User: The target is a putative bacterial pterin-4-alpha-carbinolamine dehydratase: MSNLSDKKCIPCHDKSIRPLSSDKVSELLTEVRGWSIVPGGQKIEKQWIVKDFVTAVKFLNEITDVAEEEGHHPDILIENFNHVKVMFYTHNVGGLTENDFIMAAKVDKLFLWNR

The starting antibody Fv is: VH: EVQLQESGPSLVKPSQTLSLTCSVTGDSTSLSAWSWIRKFPGNKLEYMGYILRSGSTSYHPSLKSRISITRDTSKNQHYLQLSSVTTEDTATYYCANYREYYWGEGTLVTVSA VL: DIVLTQSPATLSVTPGDSVSLSCRASQSIGFFVHWYQQKSHESPRLLIKYEDILLSGIPSRFSGSGSGTDFTLSINSVETEDFGMYFCQQKSSGPRTFGGGTKLEIK

Structure prediction before any mutation:
Amino acid sequence: MSNLSDKKCIPCHDKSIRPLSSDKVSELLTEVRGWSIVPGGQKIEKQWIVKDFVTAVKFLNEITDVAEEEGHHPDILIENFNHVKVMFYTHNVGGLTENDFIMAAKVDKLFLWNR
Amino acid sequence: EVQLQESGPSLVKPSQTLSLTCSVTGDSTSLSAWSWIRKFPGNKLEYMGYILRSGSTSYHPSLKSRISITRDTSKNQHYLQLSSVTTEDTATYYCANYREYYWGEGTLVTVSA
Amino acid sequence: DIVLTQSPATLSVTPGDSVSLSCRASQSIGFFVHWYQQKSHESPRLLIKYEDILLSGIPSRFSGSGSGTDFTLSINSVETEDFGMYFCQQKSSGPRTFGGGTKLEIK
Repeated sequence: MSNLSDKKCIPCHDKSIRPLSSDKVSELLTEVRGWSIVPGGQKIEKQWIVKDFVTAVKFLNEITDVAEEEGHHPDILIENFNHVKVMFYTHNVGGLTENDFIMAAKVDKLFLWNR
Repeated sequence: EVQLQESGPSLVKPSQTLSLTCSVTGDSTSLSAWSWIRKFPGNKLEYMGYILRSGSTSYHPSLKSRISITRDTSKNQHYLQLSSVTTEDTATYYCANYREYYWGEGTLVTVSA
Repeated sequence: DIVLTQSPATLSVTPGDSVSLSCRASQSIGFFVHWYQQKSHESPRLLIKYEDILLSGIPSRFSGSGSGTDFTLSINSVETEDFGMYFCQQKSSGPRTFGGGTKLEIK
């Protein structure tokens, strides 16, 4: 079984993109540790606490590179100078797709590889 | 594992168009944004431009009037065209992904009469 | 374009030596500097991104430092496989640009 971080996102304008079933969301969520469903069920999120503000900004830039390469972009928040929150959802389907979990896995890989 | 390979003519005459193909192969990893970089004699690297998944491009200003980067997603290929070449375009041409983590082997293109 | 000046142009060392390679930018680029290695007959290989973030699989003897306009790639205890060209690159603004390179060669 290939890792989610090795998969390619489906372009967001692709008409084949469908919201995931509840069962599939639960399955995929087990593959991205530390990500949780935002109340309302349409987004996933994770937060990291890093050493300082510069580290948080460097992490944000790493996420930018992946998001630009994949064409699937998060909501990102840096608060309390070193708390980084990342959220994914697929706007044009109004919920979660496999792309959101692929991106979550790729973001996780950034943090693991850089620590 | 992602592999990139450049192909095309190794010799191009001045004023012609240099045309190169990058073929991308790999297991379950498929990237959708691509770069072209060239290395001149004397080890000088120049970033030429990129193409995003959307098809949007960005080119080095000095090349903007002569360069075209395109792709064919069904073939996992992307292409470089550089028109009106001169001997100053002699270089090793590399394709890479947008982030420049994966590079092709490079292909030497000589521009000579 | 942002010009990156690398020095020295050539650095001759014996395996086991520790070395520092310099990259100076013509204007501040924050931490948006990346370092590549290119060995003979090979393609460039990204070593360090964003000044000091070491890519996975790159030996810990490599490290990066600096800020603003002055950046350093350090190799602690050079090994025989480390000889080759080293390039810095900026992605701060304008077209991405590379430095002229430093050749690390055996003394």

Where does it sit?

Advisor: Against a helical face spanning target V54 to E70, with W113, N114 and the D6 to H13 stretch alongside. Numbering is sequential along each chain, not an antibody scheme. All structures and binding effects here are computed estimates, untested by experiment.

User: The first step is light-chain Y50→H/L54→M/S56→I. The tyrosine contacts target N61, E62 and D65, the leucine grazes W113 and N114, and the serine meets W113. Which is predicted to bind more tightly, variant or parent?

Advisor: The parent, by far. The variant has no reliable pose, so contacts cannot explain the loss.

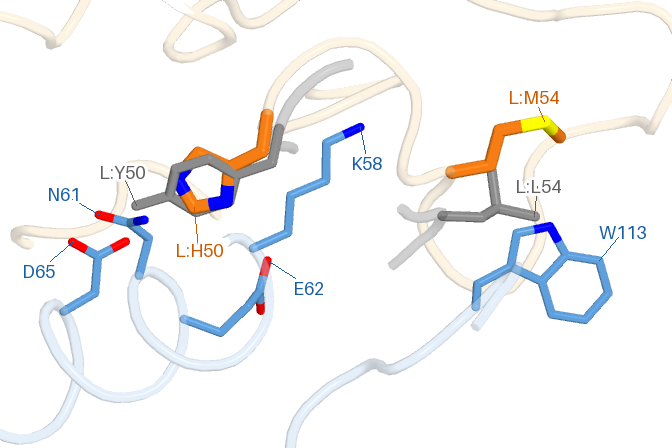
Light-chain Y50→H/L54→M, old side chains gray and new orange, with target K58, N61, E62, D65 and W113 in blue. Only one of the repeated predictions is pictured each time, with dashes for its possible hydrogen bonds; the description keeps to bonds found in a majority of the models.

User: In heavy-chain S28→T/Y98→I, the serine has no steady contact and the tyrosine lies against target E68 and E69. Is predicted binding stronger?

Advisor: No, weaker. Neither new residue holds a contact, and heavy-chain R53 stops packing against target C9. Losing the ring may be responsible.

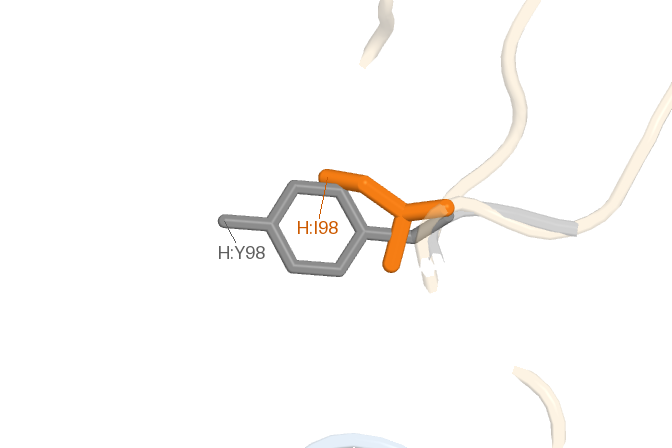
Heavy-chain Y98→I, with the parent overlaid on the new pose.

User: Take heavy-chain T29→P/R53→N with light-chain Y50→F. The threonine hydrogen-bonds to target D6, the arginine contacts C9 and P11 and salt-bridges E70, and the tyrosine hydrogen-bonds to N61 and D65. Would this compromise the hold?

Advisor: Unlikely; it is predicted to tighten, and this becomes the parent. Proline rests on target D6. Asparagine keeps hydrogen bonds to the C9 and E70 backbones and adds a backbone bond with E69, while phenylalanine still covers N61 and E62. Apparently the salt bridge and hydroxyl are dispensable, though no single mutation can take credit.

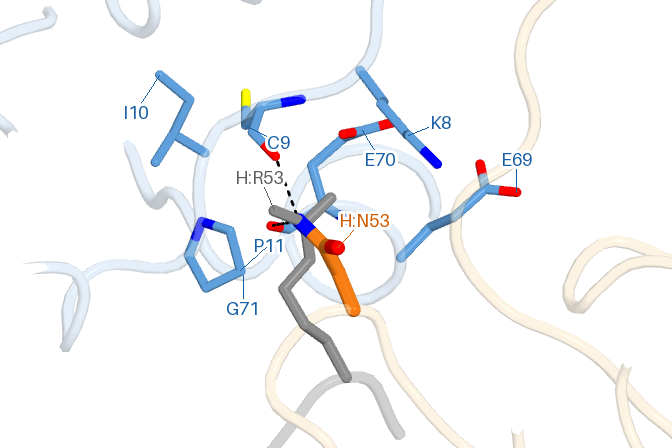
Heavy-chain R53→N near target C9, P11, E69 and E70.

User: Assess whether heavy-chain L31→I/N97→Q damages binding. The old residues only brush target K8 and E69, respectively.

Advisor: It doesn't; modelled binding improves, and both carry forward. Isoleucine remains marginal, while glutamine packs against and hydrogen-bonds to target E69, plausibly through its longer reach.

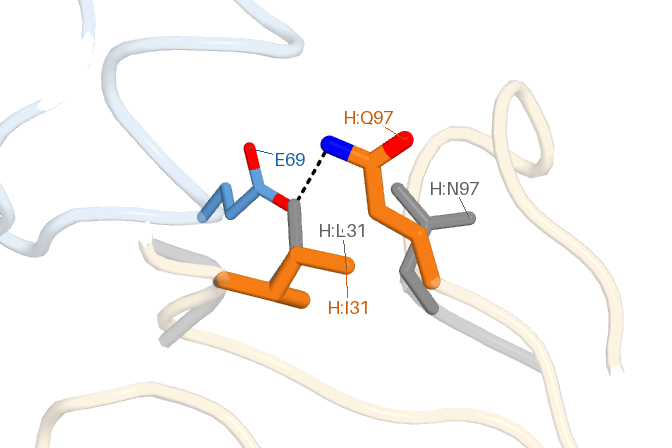
Heavy-chain L31→I/N97→Q with target E69.

User: Characterise heavy-chain W34→V/E100→G, where neither residue steadily touches the target.

Advisor: Favourable: predicted binding improves, giving a new parent. Neither replacement makes steady contact, and some neighbouring packing on target E68 and E69 disappears, so the contacts leave this gain unexplained.

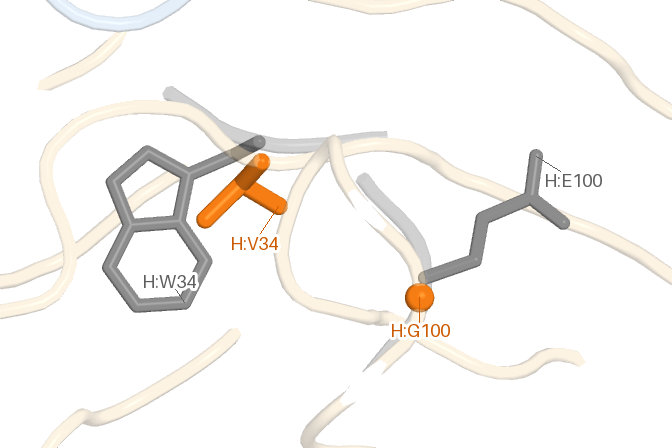
Heavy-chain W34→V/E100→G in close-up.

User: Is binding lost with heavy-chain R99→Y and light-chain F31→P/F32→N? The arginine salt-bridges target E69, and the rings cover V54, V57, K58 and N61.

Advisor: Yes, predicted binding declines sharply. No dependable pose emerges, but removing a charge pair and two aromatic contacts together is a plausible cause.

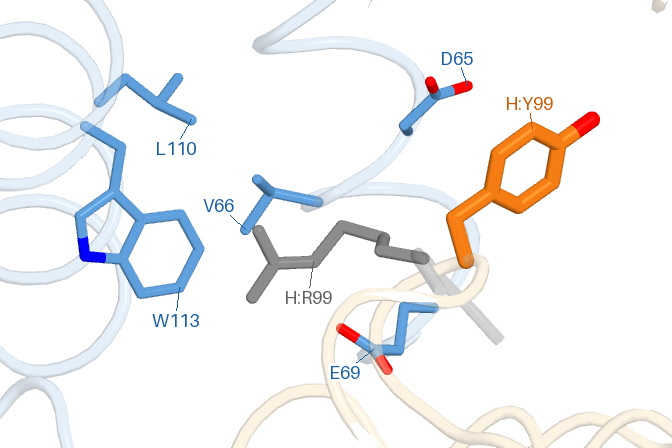
Heavy-chain R99→Y overlaid on the parent's pose, near target D65, V66 and E69.

User: Next is heavy-chain N53→R with light-chain I53→V. The asparagine bonds to the target backbone at C9, E69 and E70; the isoleucine meets K58, E62 and N114. Which binds more tightly?

Advisor: The parent, in the predictions. Arginine loses the bond to target E70 and brings positive charge near K8, while valine scarcely reaches its neighbours. Either could contribute.

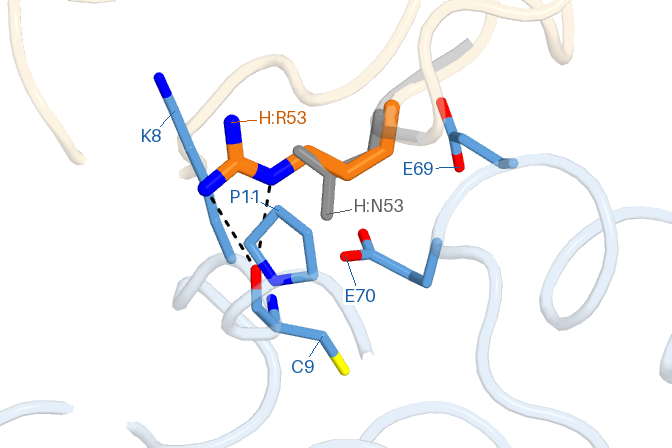
Heavy-chain N53→R near target K8, C9, E69 and E70.

User: Does heavy-chain Y98→H with light-chain F31→E make a stronger binder? The tyrosine rests on target E69, the phenylalanine on V54, V57 and K58.

Advisor: No, it is predicted to be far weaker. Histidine keeps target E69, but glutamate leaves both valines, touching K58 and hydrogen-bonding to N61. A carboxylate probably suits that hydrophobic patch poorly.

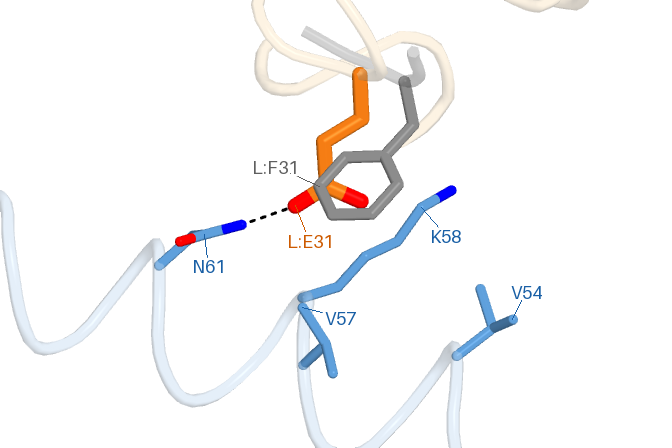
Light-chain F31→E beside target V54, V57, K58 and N61.

User: Would heavy-chain S30→E/S54→Y with light-chain L55→E loosen the hold? The first serine engages target D6 through K8, the second grazes H13, and the leucine grazes W113.

Advisor: Yes, that is the prediction. Tyrosine gains contacts around target P11 and G71, but the light-chain glutamate holds none, packing on N114 goes, and heavy-chain R99 nears the like-charged target K106. These costs may outweigh the additions.

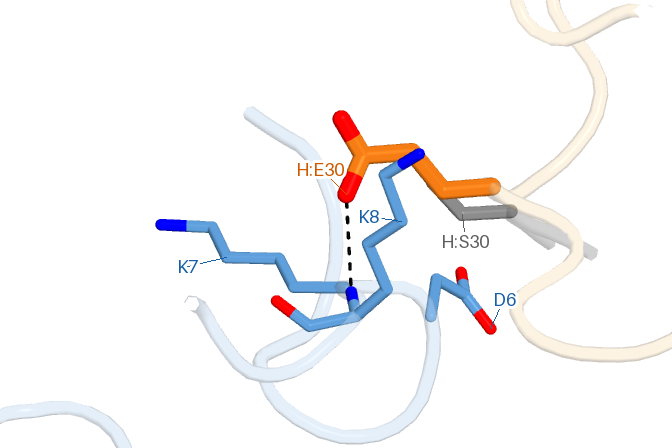
Heavy-chain S30→E beside target D6, K7 and K8.

User: Assess whether heavy-chain P29→R/S30→V with light-chain F31→M does damage. The proline and serine hold target D6, and the phenylalanine covers V54, V57 and K58.

Advisor: It does; computed binding suffers. Arginine still touches target D6, but valine loses the hydrogen bonds there, and methionine trades V54 for N61. Both patches may fit less well.

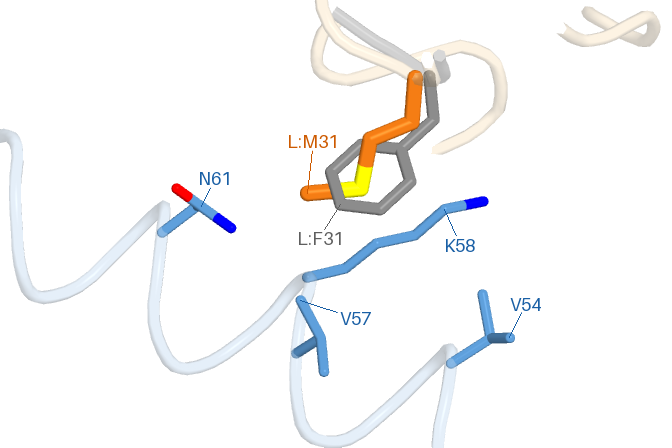
Light-chain F31→M with target V54, V57, K58 and N61.

User: What is the effect of heavy-chain Y101→I with light-chain I53→V/L54→I? The tyrosine meets target W113, the isoleucine K58, E62 and N114, and the leucine skims W113 and N114.

Advisor: Neutral: predicted binding is about the same, and the parent stays. Packing on target W113 and N114 survives, which may suffice, although heavy-chain Q97 loses its hydrogen bond. The tolerated valine hints that heavy-chain N53→R drove the earlier loss.

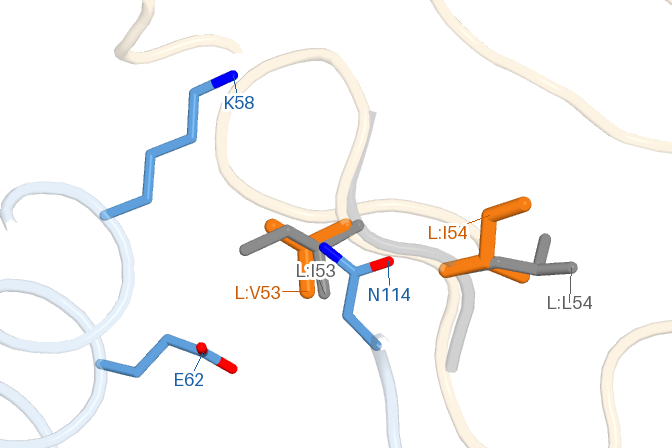
Light-chain I53→V/L54→I near target K58, E62 and N114.

User: Is binding lost with heavy-chain L52→Y and light-chain L54→V/L55→A? The first leucine lies against target E68, and the others brush W113.

Advisor: Yes, it is expected to decline. Tyrosine keeps target E68, but alanine holds no contact and light-chain I53 leaves target N114. Smaller side chains may support that loop less well.

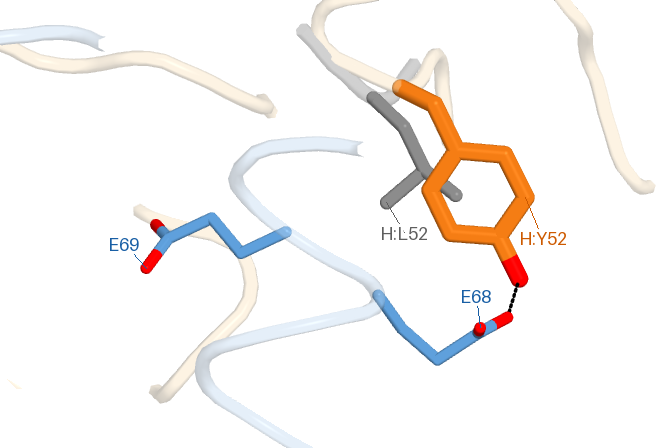
Heavy-chain L52→Y beside target E68 and E69.

User: Compare the parent with heavy-chain R99→I plus light-chain F31→W/F50→D. The arginine pairs with target E69; the rings cover V54, V57, K58, N61 and E62. Which holds more tightly?

Advisor: The parent, by a wide predicted margin. Isoleucine preserves packing without the salt bridge, tryptophan misses target V54, and aspartate sits near D65. Removing positive charge and adding negative charge probably both hurt on this acidic helix.

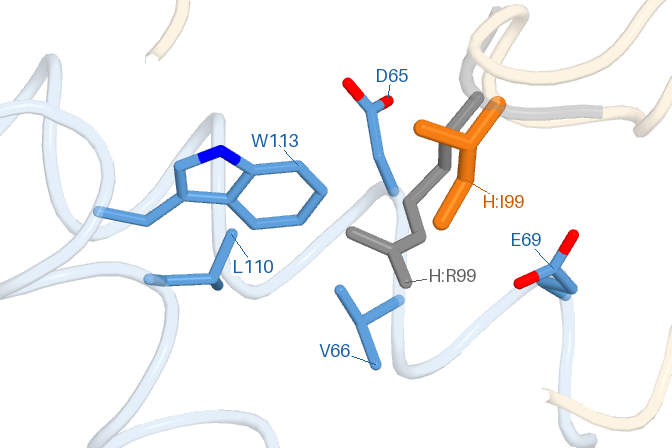
Heavy-chain R99→I near target D65, V66 and E69.

User: Is heavy-chain N53→A with light-chain F31→Q/L55→V stronger? The asparagine bonds to target C9, E69 and E70, the phenylalanine covers the valine patch, and the leucine skims W113.

Advisor: No, modelled binding is weaker. Alanine drops the hydrogen bonds to target C9 and E70, glutamine retains only K58, and valine makes no steady contact. The lost amide and ring are the likely causes.

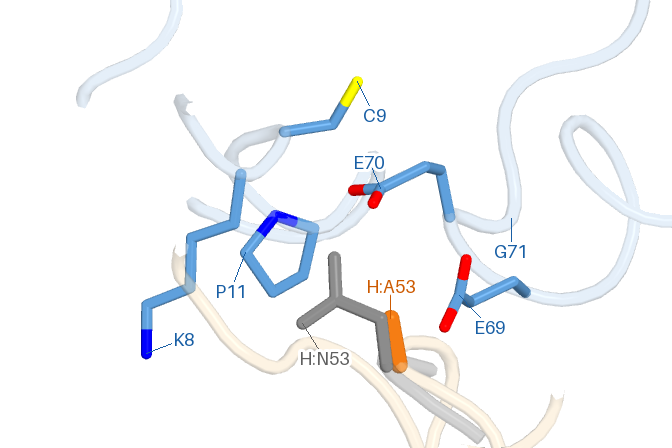
Heavy-chain N53→A near target C9, E69 and E70.

User: Would heavy-chain P29→E with light-chain E51→D/L54→F compromise binding? The proline rests on target D6, the glutamate pairs with K58, and the leucine grazes W113 and N114.

Advisor: Yes, a weaker hold is predicted. Aspartate keeps the salt bridge and phenylalanine reaches target R115, but the new glutamate hardly touches D6. Losing proline's rigidity may unsettle that loop.

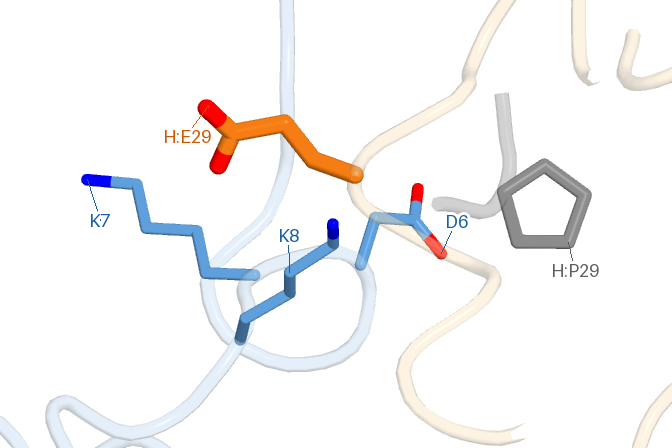
Heavy-chain P29→E near target D6, K7 and K8, with the parent overlaid on the new pose.

User: Does heavy-chain Y101→F with light-chain F32→G damage binding? The old rings touch target W113 and N61, respectively.

Advisor: It does; predicted binding suffers. Both contacts vanish, and light-chain F31 shifts from target V57 and K58 toward N61, suggesting that its aromatic neighbour helps position it.

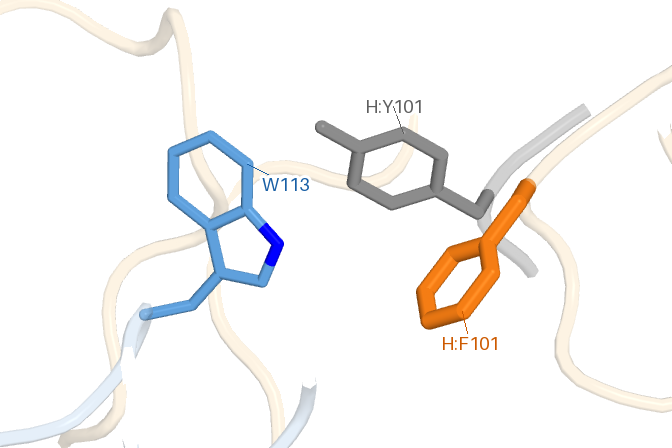
Heavy-chain Y101→F with target W113.

User: Characterise heavy-chain Y98→L with light-chain F50→L/D52→K. The rings meet target E69, N61 and E62, and the aspartate salt-bridges K58.

Advisor: Strongly unfavourable in the predictions. Without a trustworthy pose the cause is uncertain, though the new lysine could repel target K58.

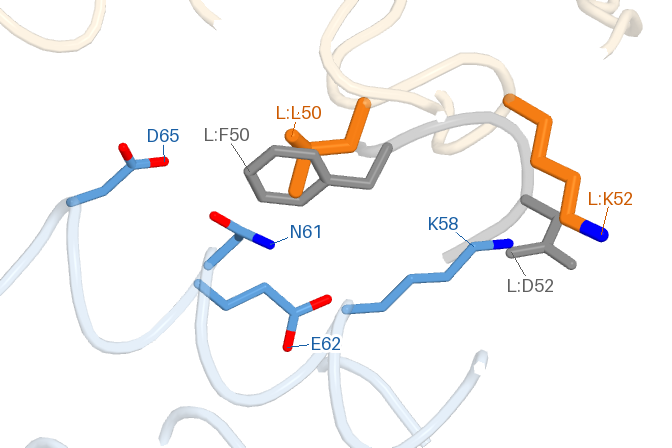
Light-chain F50→L/D52→K with target K58, N61, E62 and D65.

User: Is binding lost with light-chain D52→T/I53→P/S56→T? Between them, these residues contact target K58, E62, W113 and N114.

Advisor: Yes, computed binding declines. None of the replacements holds a contact. Threonine cannot form the salt bridge, and proline may distort the loop.

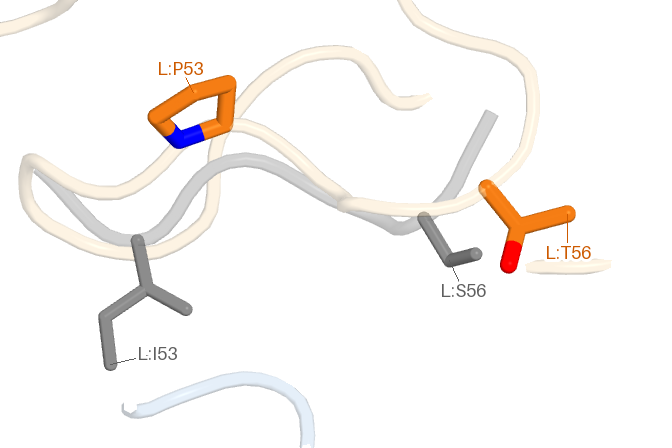
Light-chain I53→P/S56→T, with the parent overlaid on the new pose.

User: Which design comes out best?

Advisor: The one carrying heavy-chain T29→P/L31→I/W34→V/R53→N/N97→Q/E100→G and light-chain Y50→F, predicted to bind far better than the start: VH: EVQLQESGPSLVKPSQTLSLTCSVTGDSPSISAVSWIRKFPGNKLEYMGYILNSGSTSYHPSLKSRISITRDTSKNQHYLQLSSVTTEDTATYYCAQYRGYYWGEGTLVTVSA VL: DIVLTQSPATLSVTPGDSVSLSCRASQSIGFFVHWYQQKSHESPRLLIKFEDILLSGIPSRFSGSGSGTDFTLSINSVETEDFGMYFCQQKSSGPRTFGGGTKLEIK

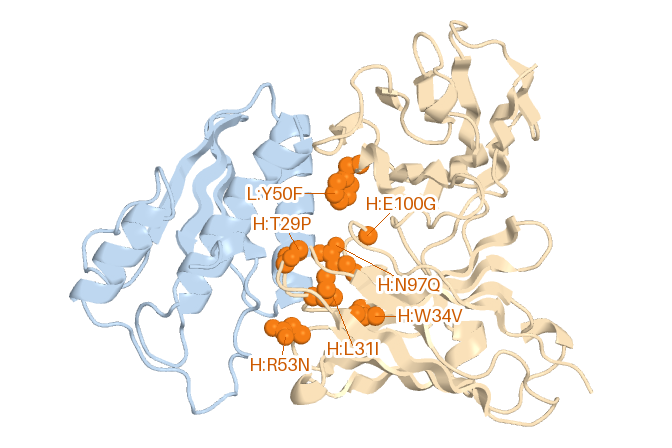
The final complex, target pale blue and binder pale orange, with mutated side chains as orange spheres.

User: What does this target want from a binder?

Advisor: The predictions favour complementary charges: heavy-chain R99 against target E69, light-chain K49 and K91 against target E62 and D65, and light-chain E51 and D52 around target K58. They favour phenylalanines at light-chain 31, 32 and 50, covering target V54 to E62, and tyrosine at heavy-chain 98 on target E69. Neutral amides suit heavy-chain 53 and 97 for hydrogen bonding, while compact heavy-chain P29 and S30 fit target D6 to K8.

They disfavour acidic residues facing target D65, polar ones on the valine patch, arginine crowding target K8, and removal of the central rings or salt bridges. Because every step combines mutations, each preference for a single position remains an inference.